The binder covered a surface of a ribonuclease HI family protein from Desulfomonile tiedjei that was made of two parts. One was a stretch of strands and loop near the N-terminus, carrying exposed aromatic and leucine side chains. The other was a helical segment near the C-terminus and the loop after it, where lysines and arginines surrounded a tryptophan and a leucine.

Target sequence: MSCKAYFDGSCFLNYCAIGYVIRDRDGFPVCRASEFAGRGDALKAEYLALVAVVERLTFLRINEATIHGDSRTVICQVNGQMNTRNSNRFLELIMRLRRFFLENPGWRLKWIPRQENGQADALATEGLNGVKRSKWNRLRPSSDPEQSLWSSA

Starting minibinder, 84 residues: MEIIDLAEIVLLLAASLTGGEVTEEQDYFMRRVAEEVKKLSPEEKREARREIRALVKDMQPKNPSLFSHSPFRDFLKKVEELLQ

Structure prediction before any mutation:
């Protein structure tokens, strides 16, 4: 199966989330994800999003795919187009990702402009909604009758 | 509630205000923030101001367009005034 995948990370107040979409050759979505990804920064979220999409491609046994991202740093590091210092905090993730691509020669990793990655960006941003709601709900007093009515609606 | 949690809630709520008209849910949580801030001791208010300012300082270079939105700025200004 030949596919196009798109990934992005999102980070706000050191809460990270990831998003991706995988589309078949006709442009129909095969798979989507929007997931909270723990604490970190924007660059970490981008790497985690790429890990998530390559793991999903492996699970689905997709042998041919063009994988699109809008982070030049991530694309260049994983494609081997940039030196990776031993002190790079993502060294192990980069090496793991490079191994994924070596083991899957039908996969290509391609940079695209941010304006072309809107769906993956929206999915990543949506992945923060659970954390936002969890934090906001801490403002509801336990004795508030309106809280019970609204939360059950 | 810990002051750092309140500070994060303030910023998360403020950031949600960039999506157009304020929803009933957003308005409810804005009022709840105001009530929680008014309960703080003077020492807790000083701590809350410090935590909010530290978060803003960290996030502003990473989110420059966010700080141009009037609802975001207006809400933060109101919270800062309540913390005086």
């Amino acid at each position: 199966m030949s596919c196009k995948a798109y990934f992005d990370g999102s980070c706000f107040l050191n809460y990270c989330a990831i998003g991706y979409v995988i589309r078949d050759r006709d442009g129909f979505p095969v798979c989507r994800a929007s997931e909270f990804a723990g604490r970190g920064d924007a660059l970490k979220a981008e790497y985690l999003a790429l890990v998530a999409v390559v793991e999903r491609l492996t699970f689905l046994r997709i042998n041919e795919a063009t994988i699109h991202g809008d982070s030049r740093t991530v694309i260049c590091q994983v494609n081997g187009q940039m030196n990776t210092r031993n002190s790079n905090r993502f060294l192990e993730l980069i090496m793991r990702l490079r191994r994924f691509f070596l083991e899957n020669p039908g996969w290509r990793l391609k940079w695209i402009p941010r304006q072309e990655n809107g769906q993956a960006d929206a999915l990543a941003t949506e992945g923060l909604n659970g954390v936002k709601r969890s934090k906001w709900n801490r403002l509801r007093p336990s004795s508030d009758p309106e809280q019970s009515l609204w939360s059950s609606a | 509630m810990e002051i750092i949690d309140l500070a994060e809630i303030v910023l998360l709520l403020a950031a949600s205000l960039t999506g157009g008209e304020v929803t009933e849910e957003q308005d409810y949580f804005m009022r709840r923030v105001a009530e929680e801030v008014k309960k703080l001791s003077p020492e807790e208010k000083r701590e809350a101001r410090r935590e909010i300012r530290a978060l803003v300082k960290d996030m502003q270079p990473k989110n420059p367009s966010l700080f141009s939105h009037s609802p975001f700025r207006d809400f933060l200004k109101k919270v800062e005034e309540l913390l005086q």

All structures were predicted, and each outcome came from comparing computed interface scores, with nothing measured. Every design was built on and compared with the template, meaning the best design up to that point.

## Design 1: M59F

Binder Met59, in helix 3, rested against target Phe12. With phenylalanine there, the design was far inferior by the score, and the binder could not be placed with confidence. A rigid ring may not have fitted where the flexible methionine did.

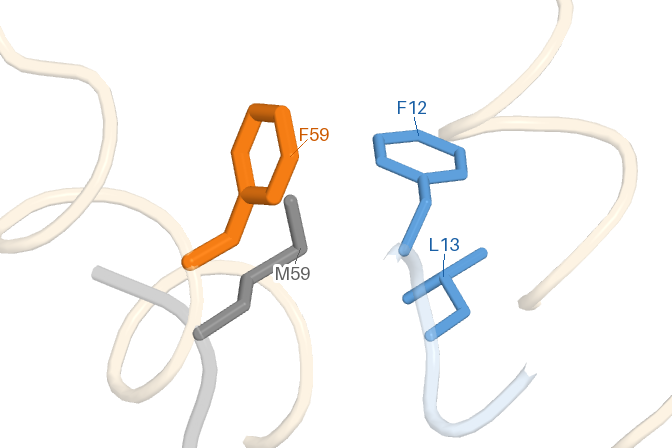
M59F beside target Phe12 and Leu13, with the old side chain gray, the new one orange and target residues blue. These views use one predicted model apiece and draw its polar contacts as dashes; a bond that most other predictions lack is treated as absent in the text.

## Design 2: A15L

Binder Ala15, in helix 1, also touched target Phe12. The score rated the leucine version inferior. Its position on the target was uncertain, possibly because the space beside the ring suited little more than a methyl group.

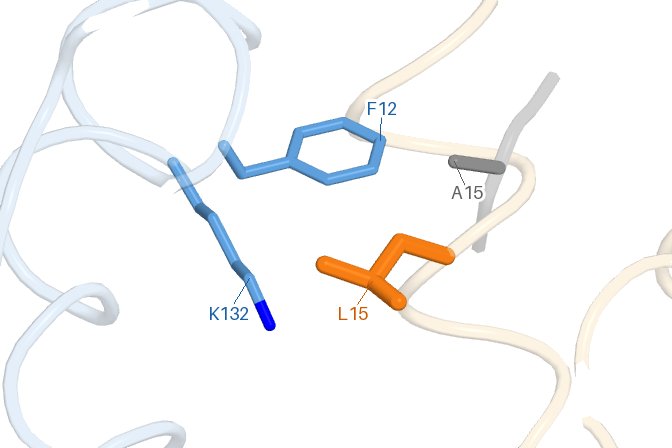
A15L with target Phe12 and Lys132.

## Design 3: L11I

Binder Leu11, in helix 1, lay against target Leu13. Isoleucine left the score about level, and the template was kept. The new side chain touched both target Phe12 and Leu13, and binder Met1 reached target Leu139, but these additions brought no clear benefit. Either hydrophobic isomer appeared to serve.

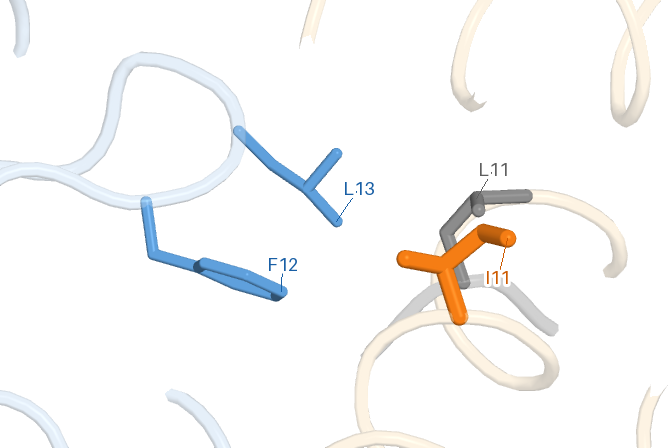
L11I with target Phe12 and Leu13.

## Design 4: L13A

This mutation shortened binder Leu13, which met target Trp136 from helix 1. The result was far inferior by the score, with no reliable arrangement of the complex. Alanine probably left much of the tryptophan's broad nonpolar face uncovered.

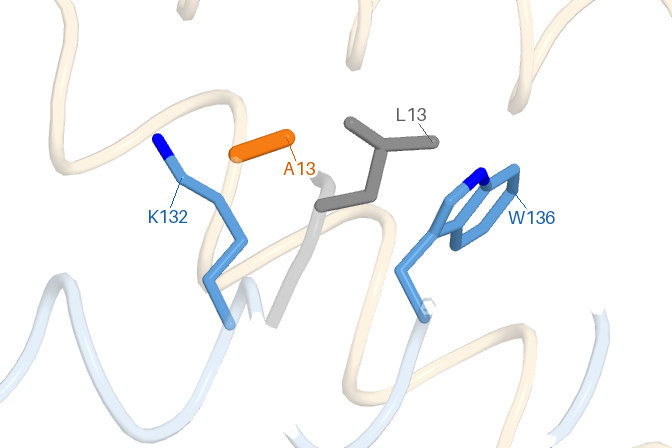
L13A with target Lys132 and Trp136.

## Design 5: I9K

Binder Ile9, in helix 1, nestled against target Lys135 and Leu139. Lysine in its place scored as far inferior, and no dependable complex emerged. The mutation likely gave up a compact hydrophobic contact while bringing positive charge near target Lys135 and Arg138.

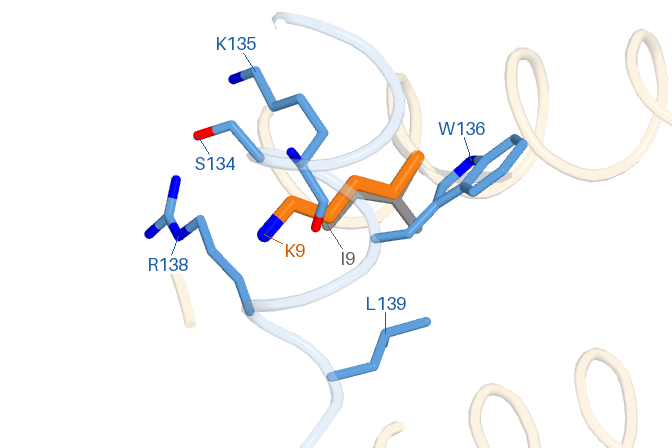
I9K, overlaid on the template's pose, with target Lys135, Arg138 and Leu139.

## Design 6: I9L/L11I

Two binder residues were exchanged for their isomers: Ile9, which touched target Lys135 and Leu139, and Leu11, which touched target Leu13. By the score, the pair was far inferior. The docking became uncertain. Since L11I alone had been neutral, I9L was the likelier cause, suggesting that position 9 needed isoleucine's shape as well as its hydrophobicity.

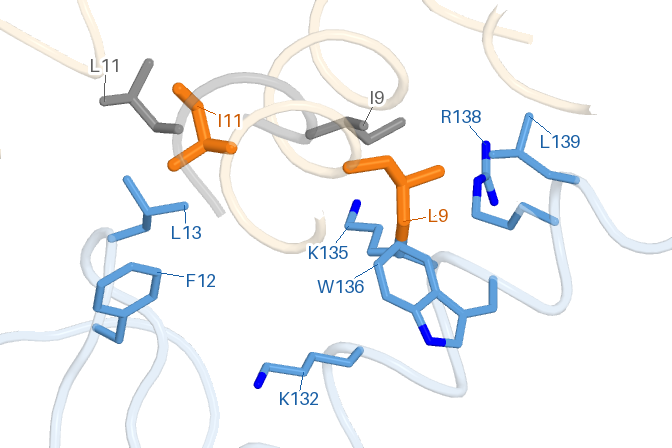
I9L/L11I with target Phe12, Leu13, Lys135 and Leu139.

## Design 7: A15I/Y28D

Binder Ala15 had touched target Phe12, and binder Tyr28, in helix 2, had leaned on target Arg140. Replacing both gave a far inferior score and no trustworthy placement. Isoleucine may have crowded the phenylalanine, and aspartate, despite its complementary charge, offered the arginine no ring to lie against. The two effects could not be separated.

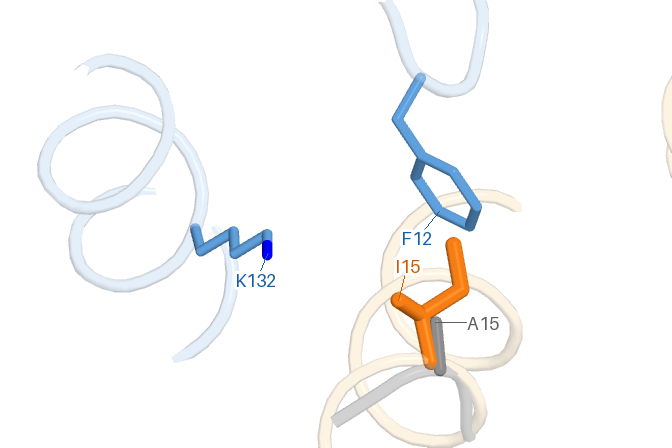
The A15I mutation, overlaid on the template's pose, with target Phe12 and Lys132.

## Design 8: A15V

Valine replaced binder Ala15, next to target Phe12. This design proved far inferior by the score, and its binding mode was unresolved. Even two extra methyl groups may have been too many, and valine also favors a helix less than alanine does.

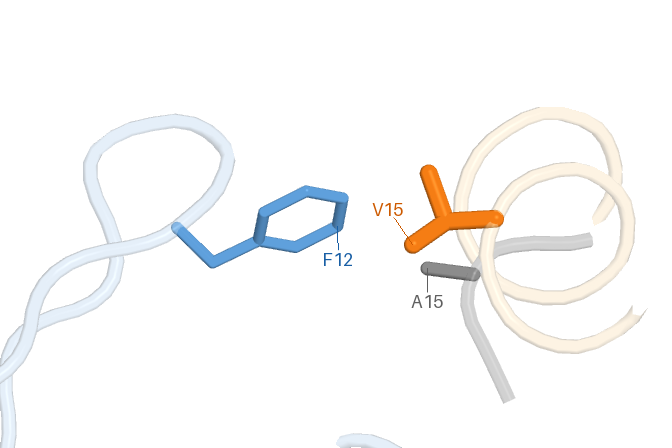
A15V with target Phe12.

## Design 9: D5S

Binder Asp5, in helix 1, formed salt bridges with target Lys135 and Arg138 and also rested on the arginine. The score put the serine version far below the template. No convincing complex was predicted, probably because a short, neutral side chain could not pair with those positive charges.

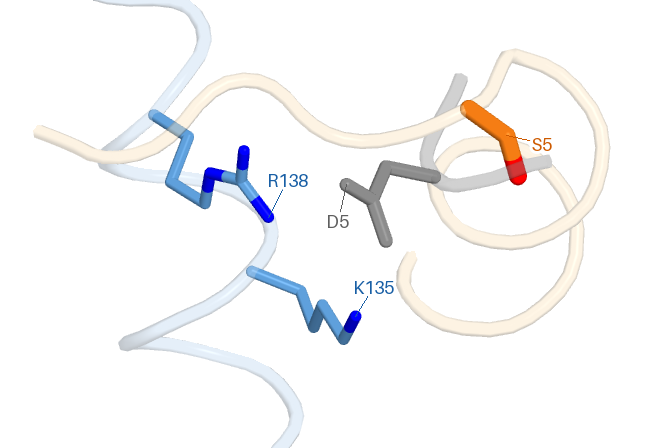
D5S, overlaid on the template's pose, with target Lys135 and Arg138.

## Design 10: Y28W

Tryptophan replaced binder Tyr28, which lay along target Arg140. The design was inferior by the score and lacked a well-defined position. Keeping an aromatic ring was apparently not enough; the greater bulk or the missing hydroxyl may have mattered.

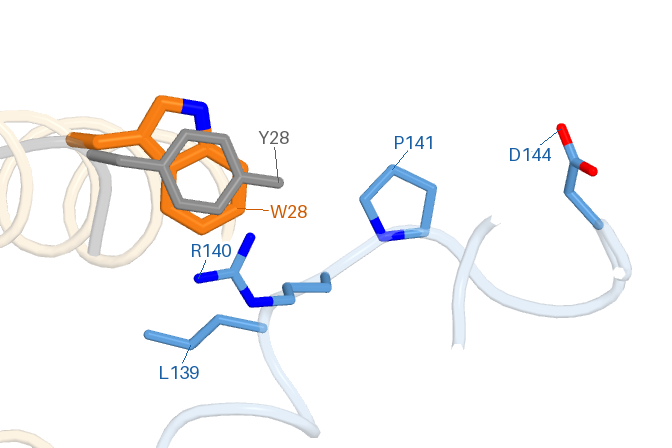
Y28W with target Leu139, Arg140, Pro141 and Asp144.

## Design 11: I9Q/L11V

Binder Ile9, against target Lys135 and Leu139, became glutamine, while binder Leu11, against target Leu13, became valine. Together they were far inferior by the score, leaving the interface in doubt. A polar amide at position 9 and a shorter side chain at 11 could each have reduced the hydrophobic contact.

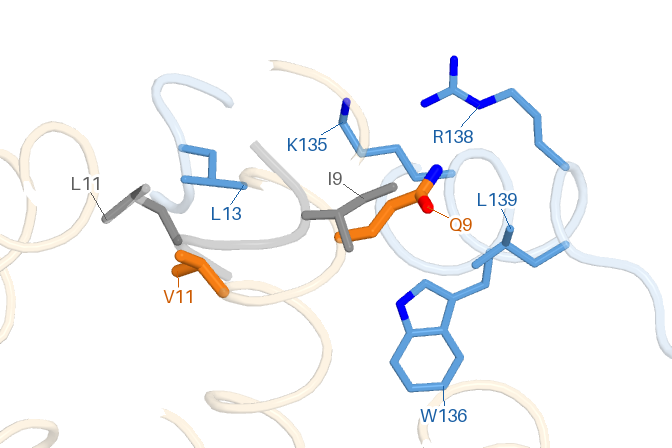
I9Q/L11V with target Leu13, Lys135 and Leu139.

## Design 12: E8Y/L13W

Binder Glu8, in helix 1, touched and hydrogen-bonded to target Tyr15 and formed salt bridges with target Arg39 and Lys135. Binder Leu13 sat against target Trp136. Making both aromatic produced a far inferior score, and the binder found no settled position. Lost charge pairing, crowding at the tryptophan, or both could have been responsible.

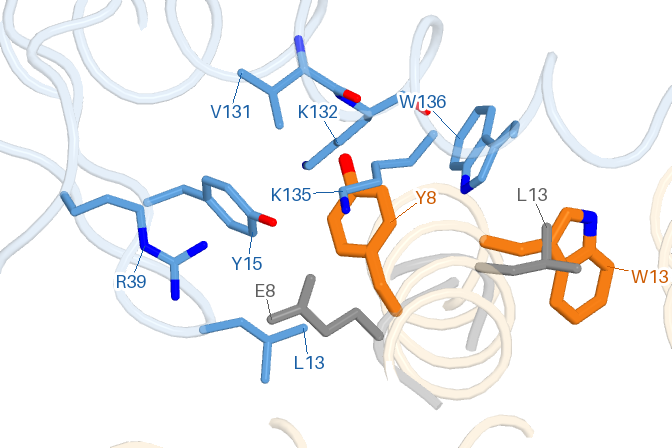
E8Y/L13W, overlaid on the template's pose, with target Tyr15, Arg39, Lys135 and Trp136.

## Design 13: L12F

Binder Leu12, in helix 1, lay among target Phe12, Leu13, Lys132 and Lys135. With phenylalanine, the design was superior by the score and became the template.

The ring kept those partners and also reached target Tyr15 and Val131. Nearby, binder Glu8 came to rest on target Lys135, while binder Asp5 no longer lay against target Arg138. The larger side chain probably filled the space between the target's strands and helix more completely.

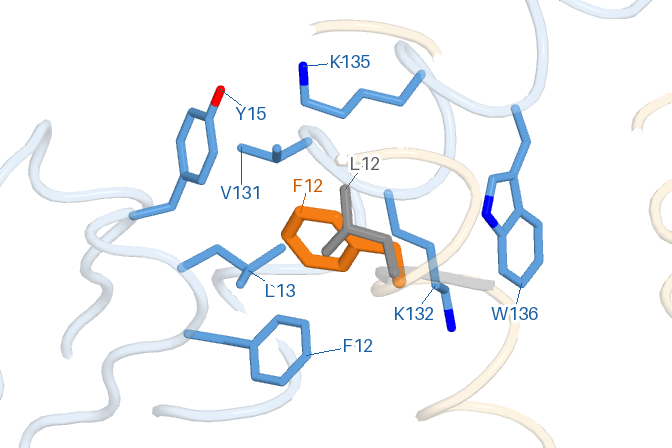
L12F with target Phe12, Leu13, Tyr15, Val131, Lys132 and Lys135.

## Design 14: A15V

Binder Ala15, still touching target Phe12, was changed to valine on the template carrying L12F. The score marked it inferior. Valine kept the contact with target Phe12 but found no new partner. As with the earlier mutations here, a side chain larger than alanine seemed to fit poorly.

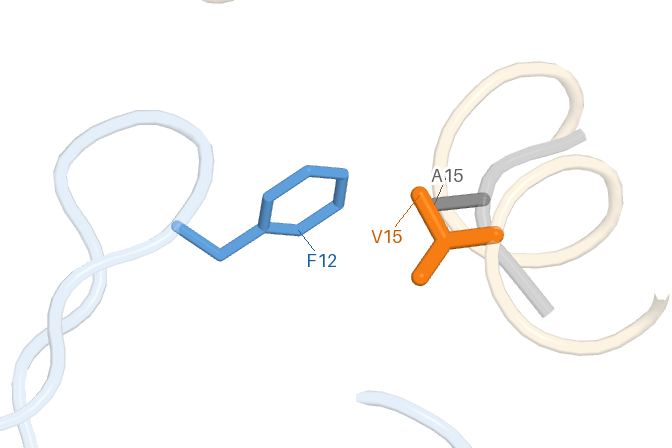
A15V with target Phe12.

## Design 15: E8P/L11Y

In the template, binder Glu8 touched target Leu13, Tyr15 and Lys135, with a hydrogen bond to the tyrosine and a salt bridge to the lysine. Binder Leu11 touched target Leu13. Proline and tyrosine at these positions were far inferior by the score, and no credible docking remained. Proline removed the carboxylate and may have distorted helix 1, though the bulky tyrosine could also have contributed.

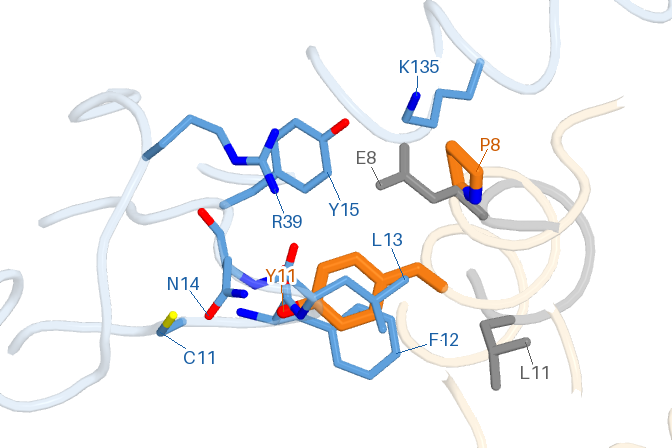
E8P/L11Y, overlaid on the template's pose, with target Phe12, Leu13, Tyr15 and Lys135.

## Design 16: V33F

Binder Val33, in helix 2, met target Leu139. Phenylalanine gave a far inferior score, with the two proteins no longer placed together reliably. The ring was probably too large for this spot, whether it crowded the target leucine or the binder's own helices.

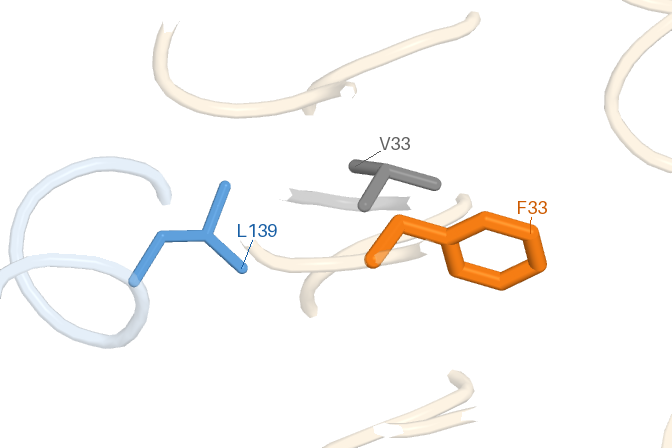
V33F, overlaid on the template's pose, with target Leu139.

## Design 17: R32L/N63H

Binder Arg32, in helix 2, lay on target Leu139 and hydrogen-bonded to its backbone. Binder Asn63, in a loop, had no consistent contact with the target. The double mutation was superior by the score and was carried forward with L12F.

Binder Leu32 stayed against target Leu139 without the hydrogen bond. Binder His63 touched target Phe12 and hydrogen-bonded to the backbone of target Cys11. Elsewhere, binder Tyr28 gained a hydrogen bond to target Asp144, and target Leu139 picked up binder Met1 but lost binder Val33. The histidine may have added an anchor, and the leucine may have eased repulsion from a basic surface, but neither was tested alone.

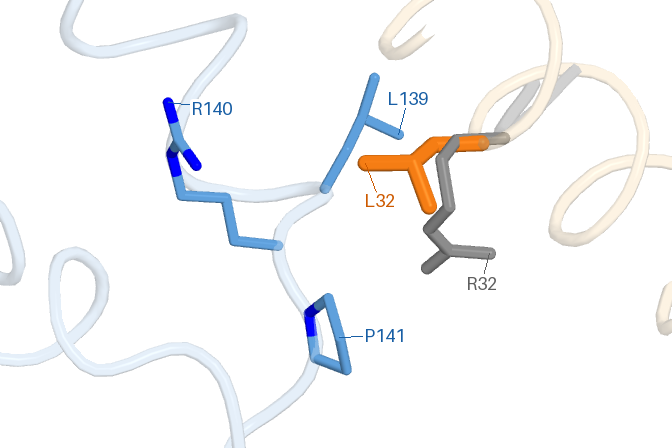
The R32L mutation with target Leu139, Arg140 and Pro141.

## Design 18: D5N/I9M

At this stage binder Asp5 formed a salt bridge with target Arg138, and binder Ile9 still touched target Lys135 and Leu139. The score found the asparagine and methionine combination far inferior. The predicted complex was unreliable. Losing the negative charge and losing isoleucine's branched shape were both plausible causes, each in line with earlier designs.

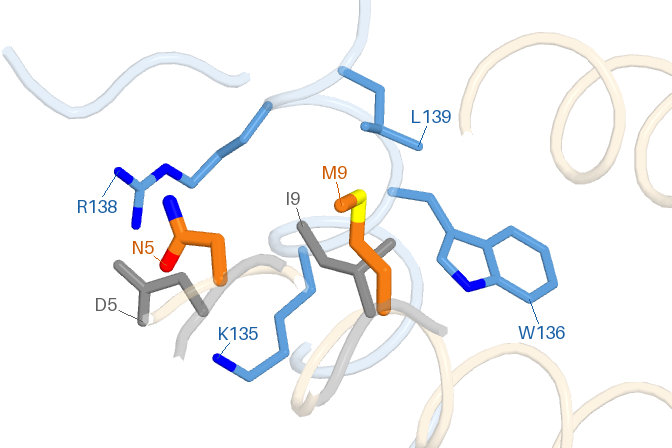
D5N/I9M, overlaid on the template's pose, with target Lys135, Arg138 and Leu139.

## Design 19: D5E

Binder Asp5, paired with target Arg138, was lengthened to glutamate. This design was superior by the score and replaced the template.

Glu5 formed salt bridges with both target Lys135 and Arg138 and rested against the arginine, while binder Met1 lost its contact with target Leu139. The extra methylene probably let the same negative charge reach both partners more easily.

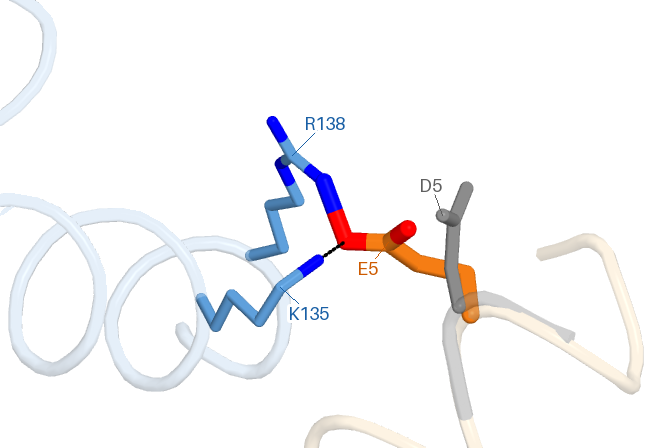
D5E with target Lys135 and Arg138.

## The resulting binder

Design 19 was the best overall, carrying D5E/L12F/R32L/N63H. It was far superior to the starting design by the score, and its interface was predicted with confidence.

Final sequence: MEIIELAEIVLFLAASLTGGEVTEEQDYFMRLVAEEVKKLSPEEKREARREIRALVKDMQPKHPSLFSHSPFRDFLKKVEELLQ

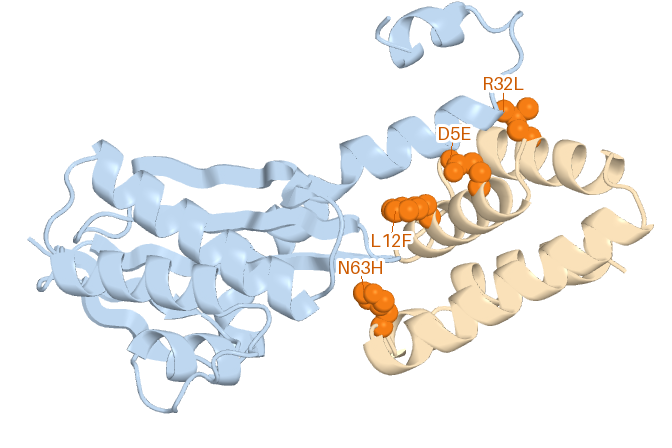
The whole final complex, with the target pale blue, the binder pale orange and the side chains that differ from the start as orange spheres.

## What the target wanted

The predictions favored a closely fitted hydrophobic face on binder helix 1. An aromatic ring at position 12 spanned both parts of the site, from target Phe12, Leu13 and Tyr15 to Val131, Lys132 and Lys135. Around it, they favored isoleucine at 9 against target Lys135 and Leu139, leucine at 13 against target Trp136, and a small alanine at 15 beside target Phe12. Position 11 accepted leucine or isoleucine.

Acidic binder residues suited the target's basic side chains. Glutamate was preferred at 5, reaching target Lys135 and Arg138. Binder Glu8 engaged target Tyr15 and Lys135, although it was only ever replaced alongside another mutation. Binder Glu25 paired with target Arg133 but went untested, as did binder Ser16 and Phe29 on target Trp136.

Beyond helix 1, the predictions favored tyrosine at 28 near target Asp144, valine at 33 against target Leu139, and methionine at 59 against target Phe12. They also favored, as a pair, leucine at 32 on target Leu139 and Pro141 and histidine at 63 by target Cys11 and Phe12.

The changes they disfavored were removing the charge at binder position 5, replacing Ile9 even with a similar residue, shrinking Leu13, enlarging Ala15, and putting bulkier aromatic side chains at 28, 33 or 59.